# Redesigning a minibinder for a bacterial methylase

The target is a bacterial methylase involved in ubiquinone/menaquinone biosynthesis.

Target sequence: MGLIQKVHDGYVHGRRVHVLADHLAELLPSDASVLDVGCGDGLLASLIQQQRPGITLTGIDVLEREKTHIPVRPFDGQRIPLPDDSVDVVMFVDVLHHTEDPMILLREAVRVARRGVLIKDHTRDGLLAGPRLRFMDYVGNAHHGVVLPYNYWPGDRWRSAFQELELAVRVWRDTLRLYPGPADWIFGSSLHFVAQLELSQVTASQHSVRD

Starting binder: DREEAKKLFDLFLVASDTGNEEDLEEFAKFYQKVEKDNEDLDDDMRIVLPLMKKFYEFIKSRR

The two are predicted to dock like this:
């Protein structure tokens, strides 16, 4: 196992996406329909689907691409072009911190999802979180022509947003090990989370007794 | 320069993963090159580069 192969073959690039796919695949229900919002070319979604072949993954993104790993439709970045309660789970991966107001898409996810929302995003928590996050976005982001906002919420802002939307946090995972060894301390620690959120069962129970 | 920052990041990840002397030396050499070539580092680089150096020294000291 040579250094040249590790650097040249993008071993470092591939590690992160596979570790993340493992986290997300674990948290999706069996045989679920899943919408990946802001899915890019769909590589992450396709890796999840390979691990869980019973899950149906489709995506939407603001950028049209010639080749995608899953079916992807364009959308305007604000309204999800699907009816109410039309998919089991809506998933956001590293999308919401690139919006001016994450609540817009989160409200749309609540409208469209029958069961829940799955989020991977950043938390601006811990020492020098801002510069650490911006550096990682600088070296890791697509280079072609899209200038995006970098709107990093701290973890308590995420949790208050979930409360406002009546989303119950079933899983909150903030130790993801996206990076190897000590590098994870700089580029992983305190900066990322995966959250599995549930809506319909809590809301349905409350609707039944509100009278 | 983004390409230099990306290469430095990648070398740091490899060195952090393996901890072996070859990977640590490769990171250290490129780190010095980036410092010399980029005397006018932007604010984020001025914060992150020393952090990577500190952890390189930590990894090396634990060998």
């Amino acid at each position: 196992m040579g250094l040249i192969q590790k650097v040249h073959d993008g071993y470092v690039h591939g590690r992160r996406v596979h570790v993340l796919a493992d986290h997300l695949a674990e948290l999706l229900p069996s045989d679920a329909s899943v919408l990946d919002v802001g899915c890019g070319d769909g590589l992450l979604a396709s890796l999840i689907q390979q691990q869980r072949p019973g899950i149906t993954l489709t995506g939407i993104d603001v950028l049209e691409r010639e080749k995608t790993h899953i079916p992807v439709r364009p959308f305007d970045g604000q309204r999800i072009p699907l009816p109410d309660d039309s998919v089991d789970v809506v998933m956001f991966v590293d999308v919401l911190h690139h919006t001016e107001d994450p609540m817009i898409l989160l409200r749309e996810a609540v409208r469209v999802a029958r069961r829940g929302v799955l989020i991977k995003d950043h938390t601006r928590d811990g020492l020098l979180a801002g510069p650490r996050l911006r550096f990682m976005d600088y070296v890791g982001n697509a280079h072609h022509g899209v200038v995006l906002p970098y709107n990093y919420w701290p973890g308590d802002r995420w949790r208050s947003a979930f409360q406002e939307l009546e989303l119950a946090v079933r899983v909150w995972r903030d130790t993801l090990r996206l990076y190897p060894g000590p590098a994870d301390w700089i580029f992983g620690s305190s900066l990322h989370f995966v959250a599995q959120l549930e809506l319909s069962q809590v809301t349905a129970s409350q609707h039944s007794v509100r009278d | 320069d983004r390409e230099e920052a990306k290469k430095l990041f990648d070398l740091f990840l490899v060195a952090s993963d393996t901890g072996n002397e070859e990977d640590l030396e490769e990171f250290a050499k490129f780190y010095q090159k980036v410092e010399k070539d980029n005397e006018d580092l932007d604010d984020d680089m001025r914060i992150v580069l020393p952090l990577m150096k500190k952890f390189y020294e930590f990894i090396k000291s634990r060998r």

Every structure and every effect on binding described here is a computer prediction rather than a measurement.

## Trial 1: R2V+D23Y+D44E

Problem: Binder R2, in helix 1, hydrogen-bonds to target Y138 and V139. D23, in helix 2, makes no lasting contact, while D44, in helix 3, lies against target P131 and forms a salt bridge with R134. How does R2V+D23Y+D44E fare?

Solution: It underperforms the starting design in silico by a wide margin and cannot be placed reliably on the target. Valine's lack of side-chain hydrogen bonding may contribute, but no change is isolated.

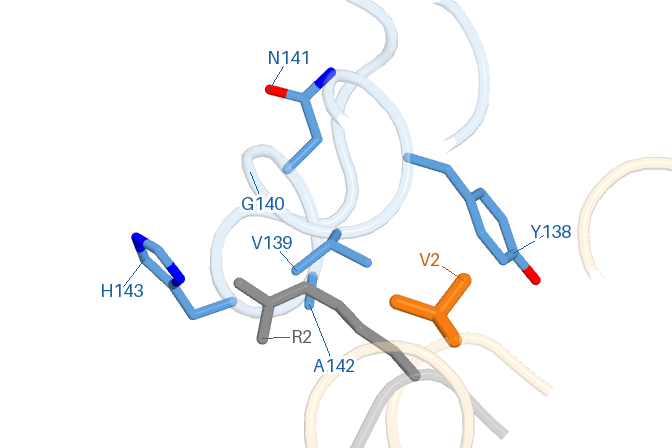
R2V near target Y138 and V139, with the old side chain gray, the new one orange and target residues blue. Only one of the repeated predictions is pictured each time, with dashes for its possible hydrogen bonds; the text goes by what most predictions agree on, which may be fewer bonds.

## Trial 2: R2Q

Problem: Binder R2 rests on target Y138 and bonds to the backbone of Y138 and V139. What does R2Q do alone?

Solution: The variant holds level in silico, so the starting design stays. Q2 keeps the Y138 interactions, bonds to the target backbone at N141 instead of V139, and touches A142. A neutral hydrogen-bond donor seems able to replace arginine here.

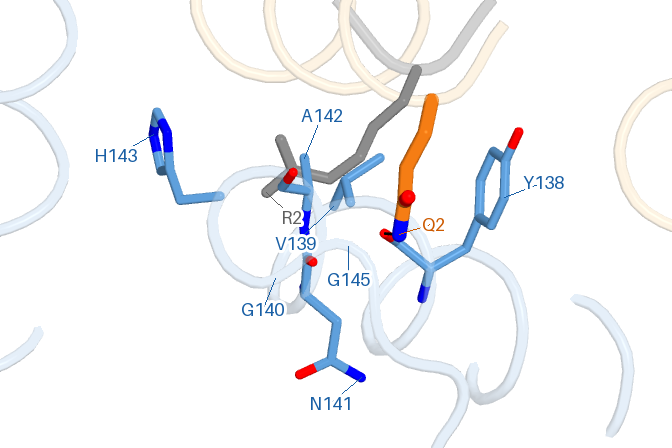
R2Q beside target Y138, V139, N141 and A142.

## Trial 3: F12M+I47A+F55Y

Problem: Binder F12 in helix 1 touches target A183, I186 and F187. In helix 3, I47 meets target L128 and P131, and F55 meets W185 and I186. What follows from F12M+I47A+F55Y?

Solution: The trio underperforms heavily in silico. M12 keeps its partners, but A47 loses L128, and Y55 trades W185 and I186 for P182. Thinner hydrophobic coverage is a plausible cause.

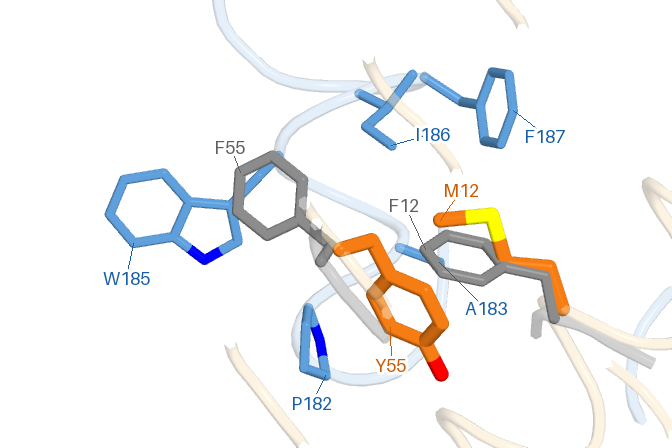
F12M and F55Y with target P182, A183, W185, I186 and F187.

## Trial 4: V48F

Problem: Binder V48, in helix 3, sits against target F135 and F187. How does V48F compare?

Solution: It falls far short of the running best in silico, and its placement becomes uncertain. The space beside these target rings probably accommodates a compact side chain but not a further ring.

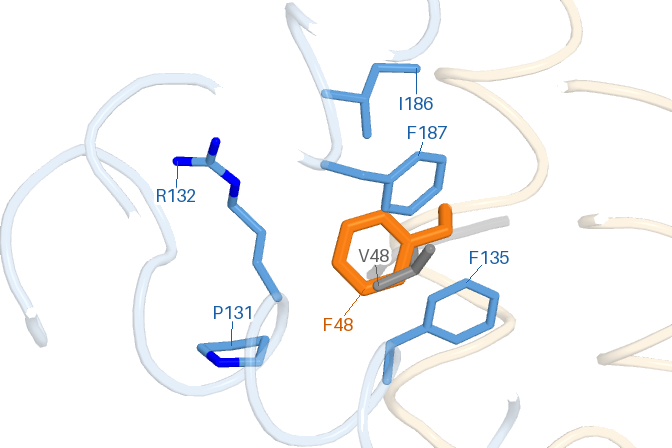
V48F near target F135, I186 and F187.

## Trial 5: F9Y

Problem: Binder F9, in helix 1, nestles among target F135, V139 and F187. What is the effect of F9Y?

Solution: F9Y outperforms the starting design in silico and becomes the running best. Y9 keeps the same partners, while binder L13 loses target P180. Tyrosine preserves the ring that suits this hydrophobic patch, but its hydroxyl shows no new hydrogen bond, so the contacts leave the gain unexplained.

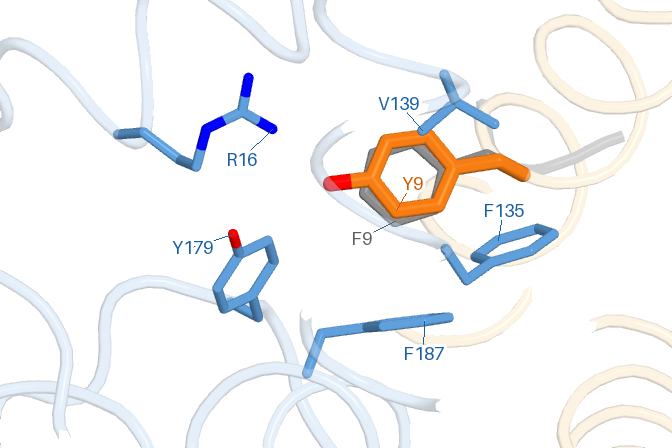
F9Y among target R16, F135, V139, Y179 and F187.

## Trial 6: Y9E+S16M+F55M

Problem: Binder Y9 contacts target F135, V139 and F187; S16, in helix 1, touches A183; and F55 covers P182, W185 and I186. Where does Y9E+S16M+F55M land?

Solution: It underperforms severely in silico, with no dependable binding arrangement. Burying glutamate's charge among hydrophobic residues is likely costly, though either methionine could also matter.

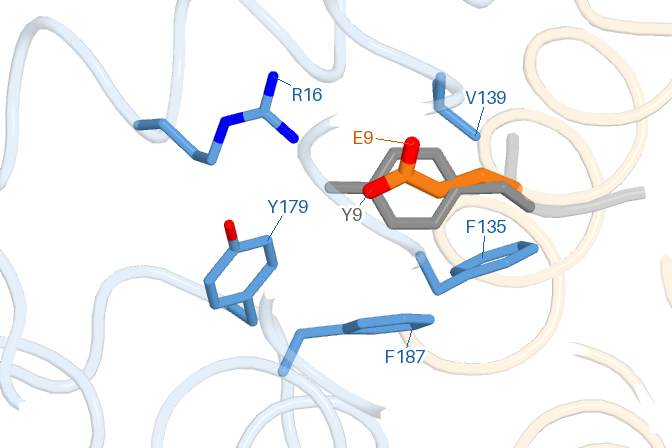
Y9E with target F135, V139 and F187.

## Trial 7: D1M

Problem: Binder D1, at the N-terminus, only grazes target Y138. What happens with D1M?

Solution: In silico, it underperforms the running best by a long way. M1 still just grazes Y138. Farther off, binder F55 loses target W185 and I186, binder F58 loses W185, and binder S16 gains P182. Nothing in the local contacts explains so large a drop.

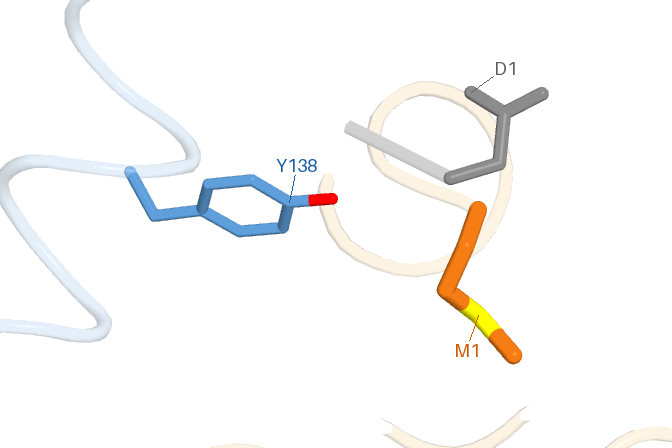
D1M next to target Y138.

## Trial 8: Y9W+S16N+F58V

Problem: Binder Y9 occupies the target's F135, V139 and F187 patch, S16 touches target A183, and F58 in helix 3 leans on W185. How does Y9W+S16N+F58V perform?

Solution: The combination underperforms sharply in silico and yields no trustworthy complex. Tryptophan or asparagine may crowd its site, or valine may fall short of W185; the trial cannot separate these possibilities.

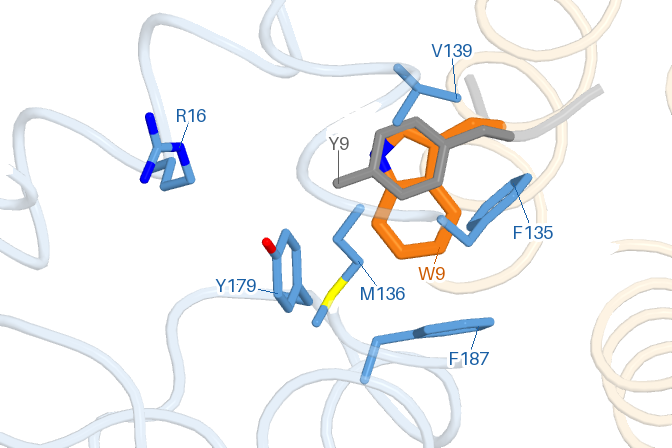
Y9W near target F135, M136, V139 and F187.

## Trial 9: K7V+E26K+L51M

Problem: Binder K7 in helix 1 brushes target Q5, E26 in helix 2 brushes I4, and L51 in helix 3 rests on I186. What comes of K7V+E26K+L51M?

Solution: This set underperforms in silico. V7 still skims Q5, K26 has no consistent partner, and M51 adds R132 while keeping I186. Binder F55 and F58 lose target W185, and F55 also loses I186, suggesting that helix 3 sits differently.

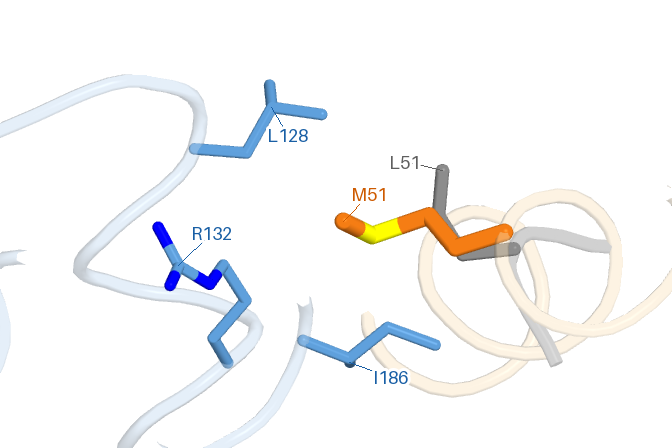
L51M with target L128, R132 and I186.

## Trial 10: K6H+S16Y+D44Q

Problem: Binder K6 in helix 1 forms a salt bridge with target D9 and touches V139. Binder S16 meets target A183, and D44 pairs with R134 beside P131. What does K6H+S16Y+D44Q bring?

Solution: A large drop in silico follows, and the binder's position is unresolved. Replacing both charged residues probably forfeits their salt bridges, and tyrosine may be too bulky beside A183.

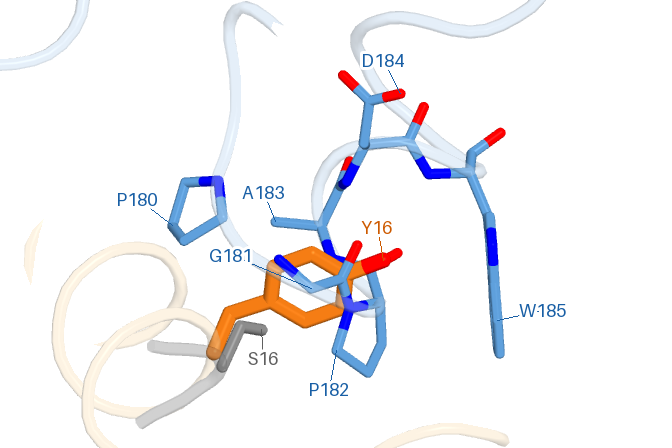
S16Y laid onto the earlier design's pose, near target P180, P182 and A183.

## Trial 11: D1Y+D10E+M45F

Problem: Binder D1 lightly touches target Y138, D10 in helix 1 lies near the similarly charged target D9, and M45 in helix 3 contacts F135. How does D1Y+D10E+M45F turn out?

Solution: It substantially underperforms in silico. Y1 remains marginal, E10 retains the like-charge pairing, and F45 adds Y138, while binder F58 loses target W185. Since D1M alone also fared poorly, losing the terminal aspartate is a suspect.

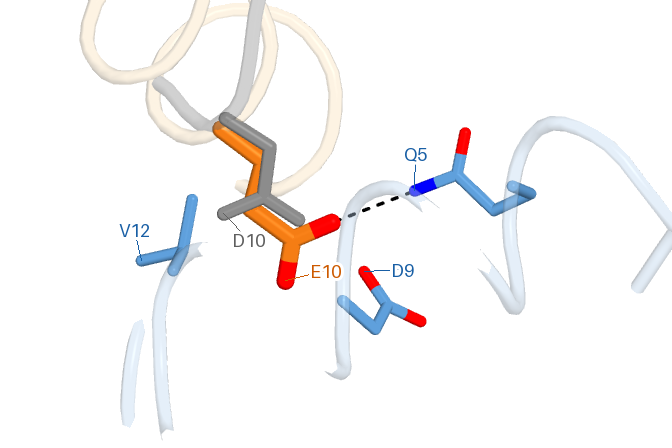
D10E near target Q5, D9 and V12.

## Trial 12: R2Q+G19Q+F55V

Problem: Binder R2 hydrogen-bonds to target Y138 and N141. G19, in a loop, has no regular partner, and F55 covers target P182, W185 and I186. What results from R2Q+G19Q+F55V?

Solution: Together they outperform the running best in silico and are carried forward with F9Y. Q2 adds a bond to the Y138 backbone and touches A142, Q19 skims P182, and V55 keeps P182 and I186 without W185. Binder L13 regains target P180, and binder M52 gains F135.

The smaller valine may let the helices settle more closely. R2Q was neutral alone in the starting design, and no single change can take the credit.

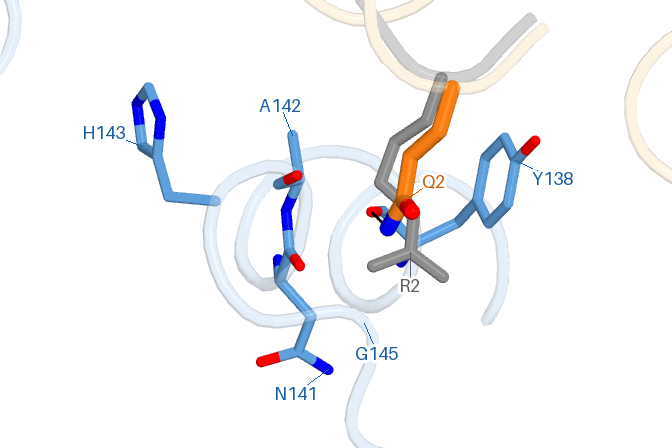
R2Q beside target Y138, N141 and A142.

## Trial 13: E26I

Problem: Binder E26, in helix 2, now makes no persistent contact with the target. What does E26I do?

Solution: It matches the running best in silico and is not kept. I26 reaches target L3, but this hydrophobic contact appears too peripheral to matter.

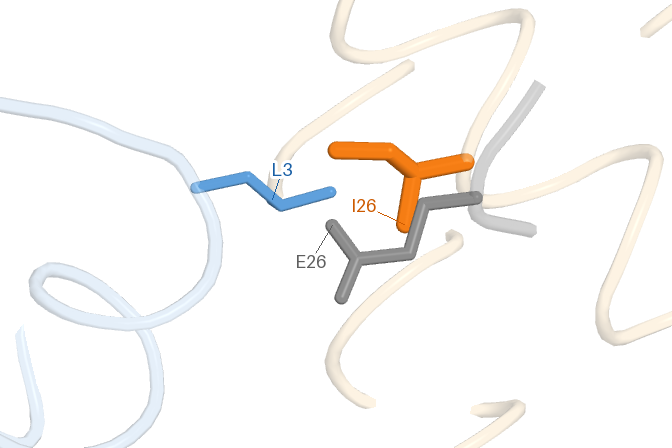
E26I next to target L3.

## Trial 14: A5L+V14I+E26I

Problem: In helix 1, binder A5 touches target Y138 and V14 touches target H8, while E26 in helix 2 lacks a partner. How does A5L+V14I+E26I compare?

Solution: The result is roughly a tie in silico, leaving the running best unchanged. L5 and I14 keep the same partners, and I26 finds no lasting one. Binder M45 gains target Y138, while binder Q2 loses the bond from its own backbone to Y138. These sites seem to tolerate extra hydrophobic bulk without rewarding it.

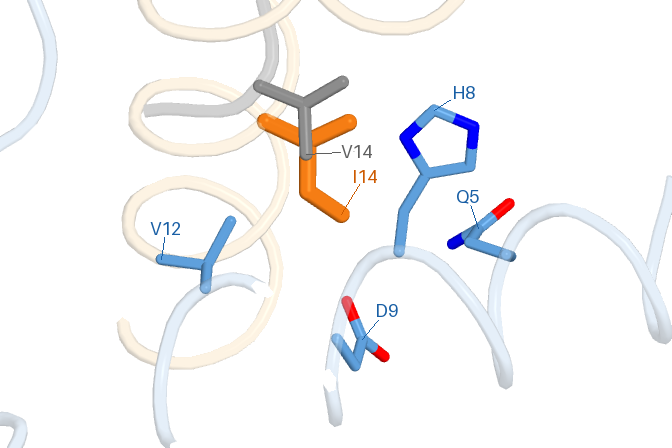
V14I with target Q5, H8, D9 and V12.

## Trial 15: Y9W+S16W+V48W

Problem: Binder Y9 and V48 share target F135 and F187, and binder S16 now hydrogen-bonds to the target backbone at P180 and A183. What is the outcome of Y9W+S16W+V48W?

Solution: The variant underperforms drastically in silico, without a credible placement. Overcrowding is the likely reason, consistent with V48F, and W16 also gives up serine's hydroxyl.

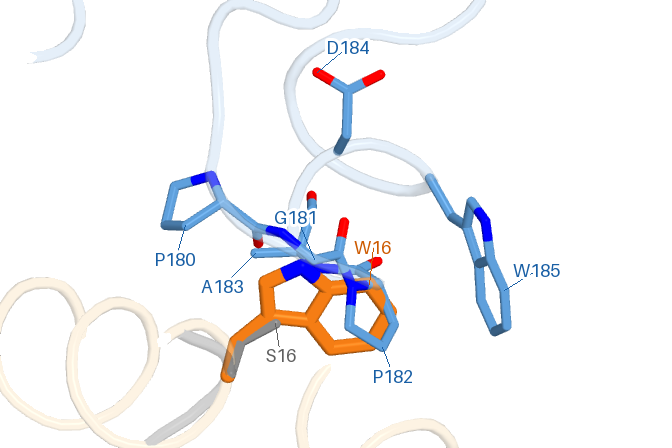
S16W laid onto the earlier design's pose, beside target P180, G181, P182 and A183.

## Trial 16: Y9E+D44I+L49D

Problem: Binder Y9 lies among target F135, V139 and F187, D44 forms its salt bridge with R134, and L49 in helix 3 grazes F135. How does Y9E+D44I+L49D fare?

Solution: It trails far behind in silico, and the modelled complex is unreliable. The changes put acids near a hydrophobic surface and remove the partner of target R134, any of which could be responsible.

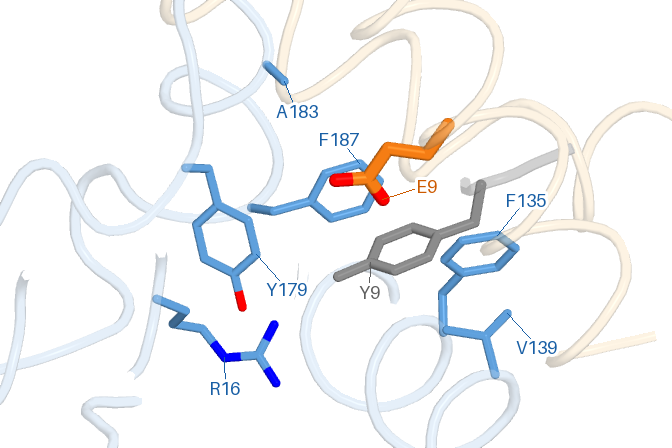
Y9E laid onto the earlier design's pose, near target F135, V139 and F187.

## Trial 17: K6W+S16T+M52V

Problem: Binder K6 touches target V139 and A142, S16 bonds to the backbone of P180 and A183, and M52 in helix 3 contacts F135 and F187. What happens with K6W+S16T+M52V?

Solution: The running best outperforms this variant in silico. W6 keeps only V139, T16 touches A183 without the hydrogen bonds, and V52 merely brushes I186 and F187. Each site loses something, so the cost may be shared.

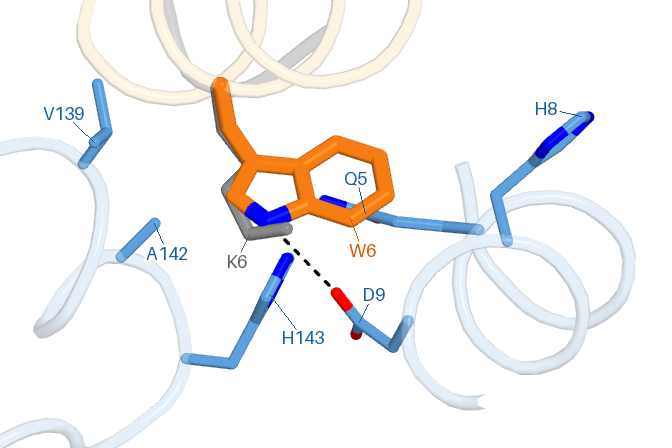
K6W near target D9, V139 and A142.

## The final design: R2Q+F9Y+G19Q+F55V

The overall best comes from trial 12. It far outperforms the starting design in silico, and its interface is predicted with confidence.

Final binder: DQEEAKKLYDLFLVASDTQNEEDLEEFAKFYQKVEKDNEDLDDDMRIVLPLMKKVYEFIKSRR

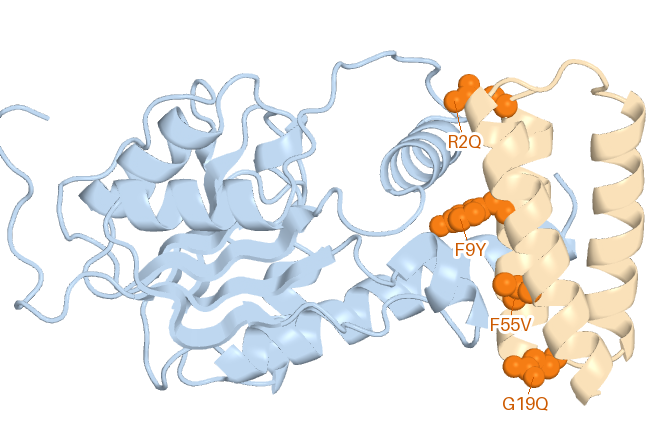
The final complex, with the target pale blue, the binder pale orange and side chains that differ from the start as orange spheres.

## What this target wants from a binder

The predictions favor a closely fitted hydrophobic face formed by binder helices 1 and 3, centered on target F135, V139, I186 and F187. Binder position 9 suits tyrosine, the only change that helped alone, and position 48 suits a compact valine. Binder F12, L13, M45, I47, L51 and M52 complete the face, with valine sufficient at 55.

Around it, the favored design has a hydrogen-bond donor at binder position 2 for the target backbone near Y138, a small serine at 16 for P180 and A183, and aspartate at 44 for R134. Binder D17 bonds to target Y11, though it was never varied.

The predictions argue against a large ring at binder position 48 and against replacing D1. Acid or tryptophan at 9, larger residues at 16 and replacements of D44 also look unfavorable, although these were tried only alongside other changes. Extra hydrophobic bulk at 5, 14 and 26 brings no predicted gain.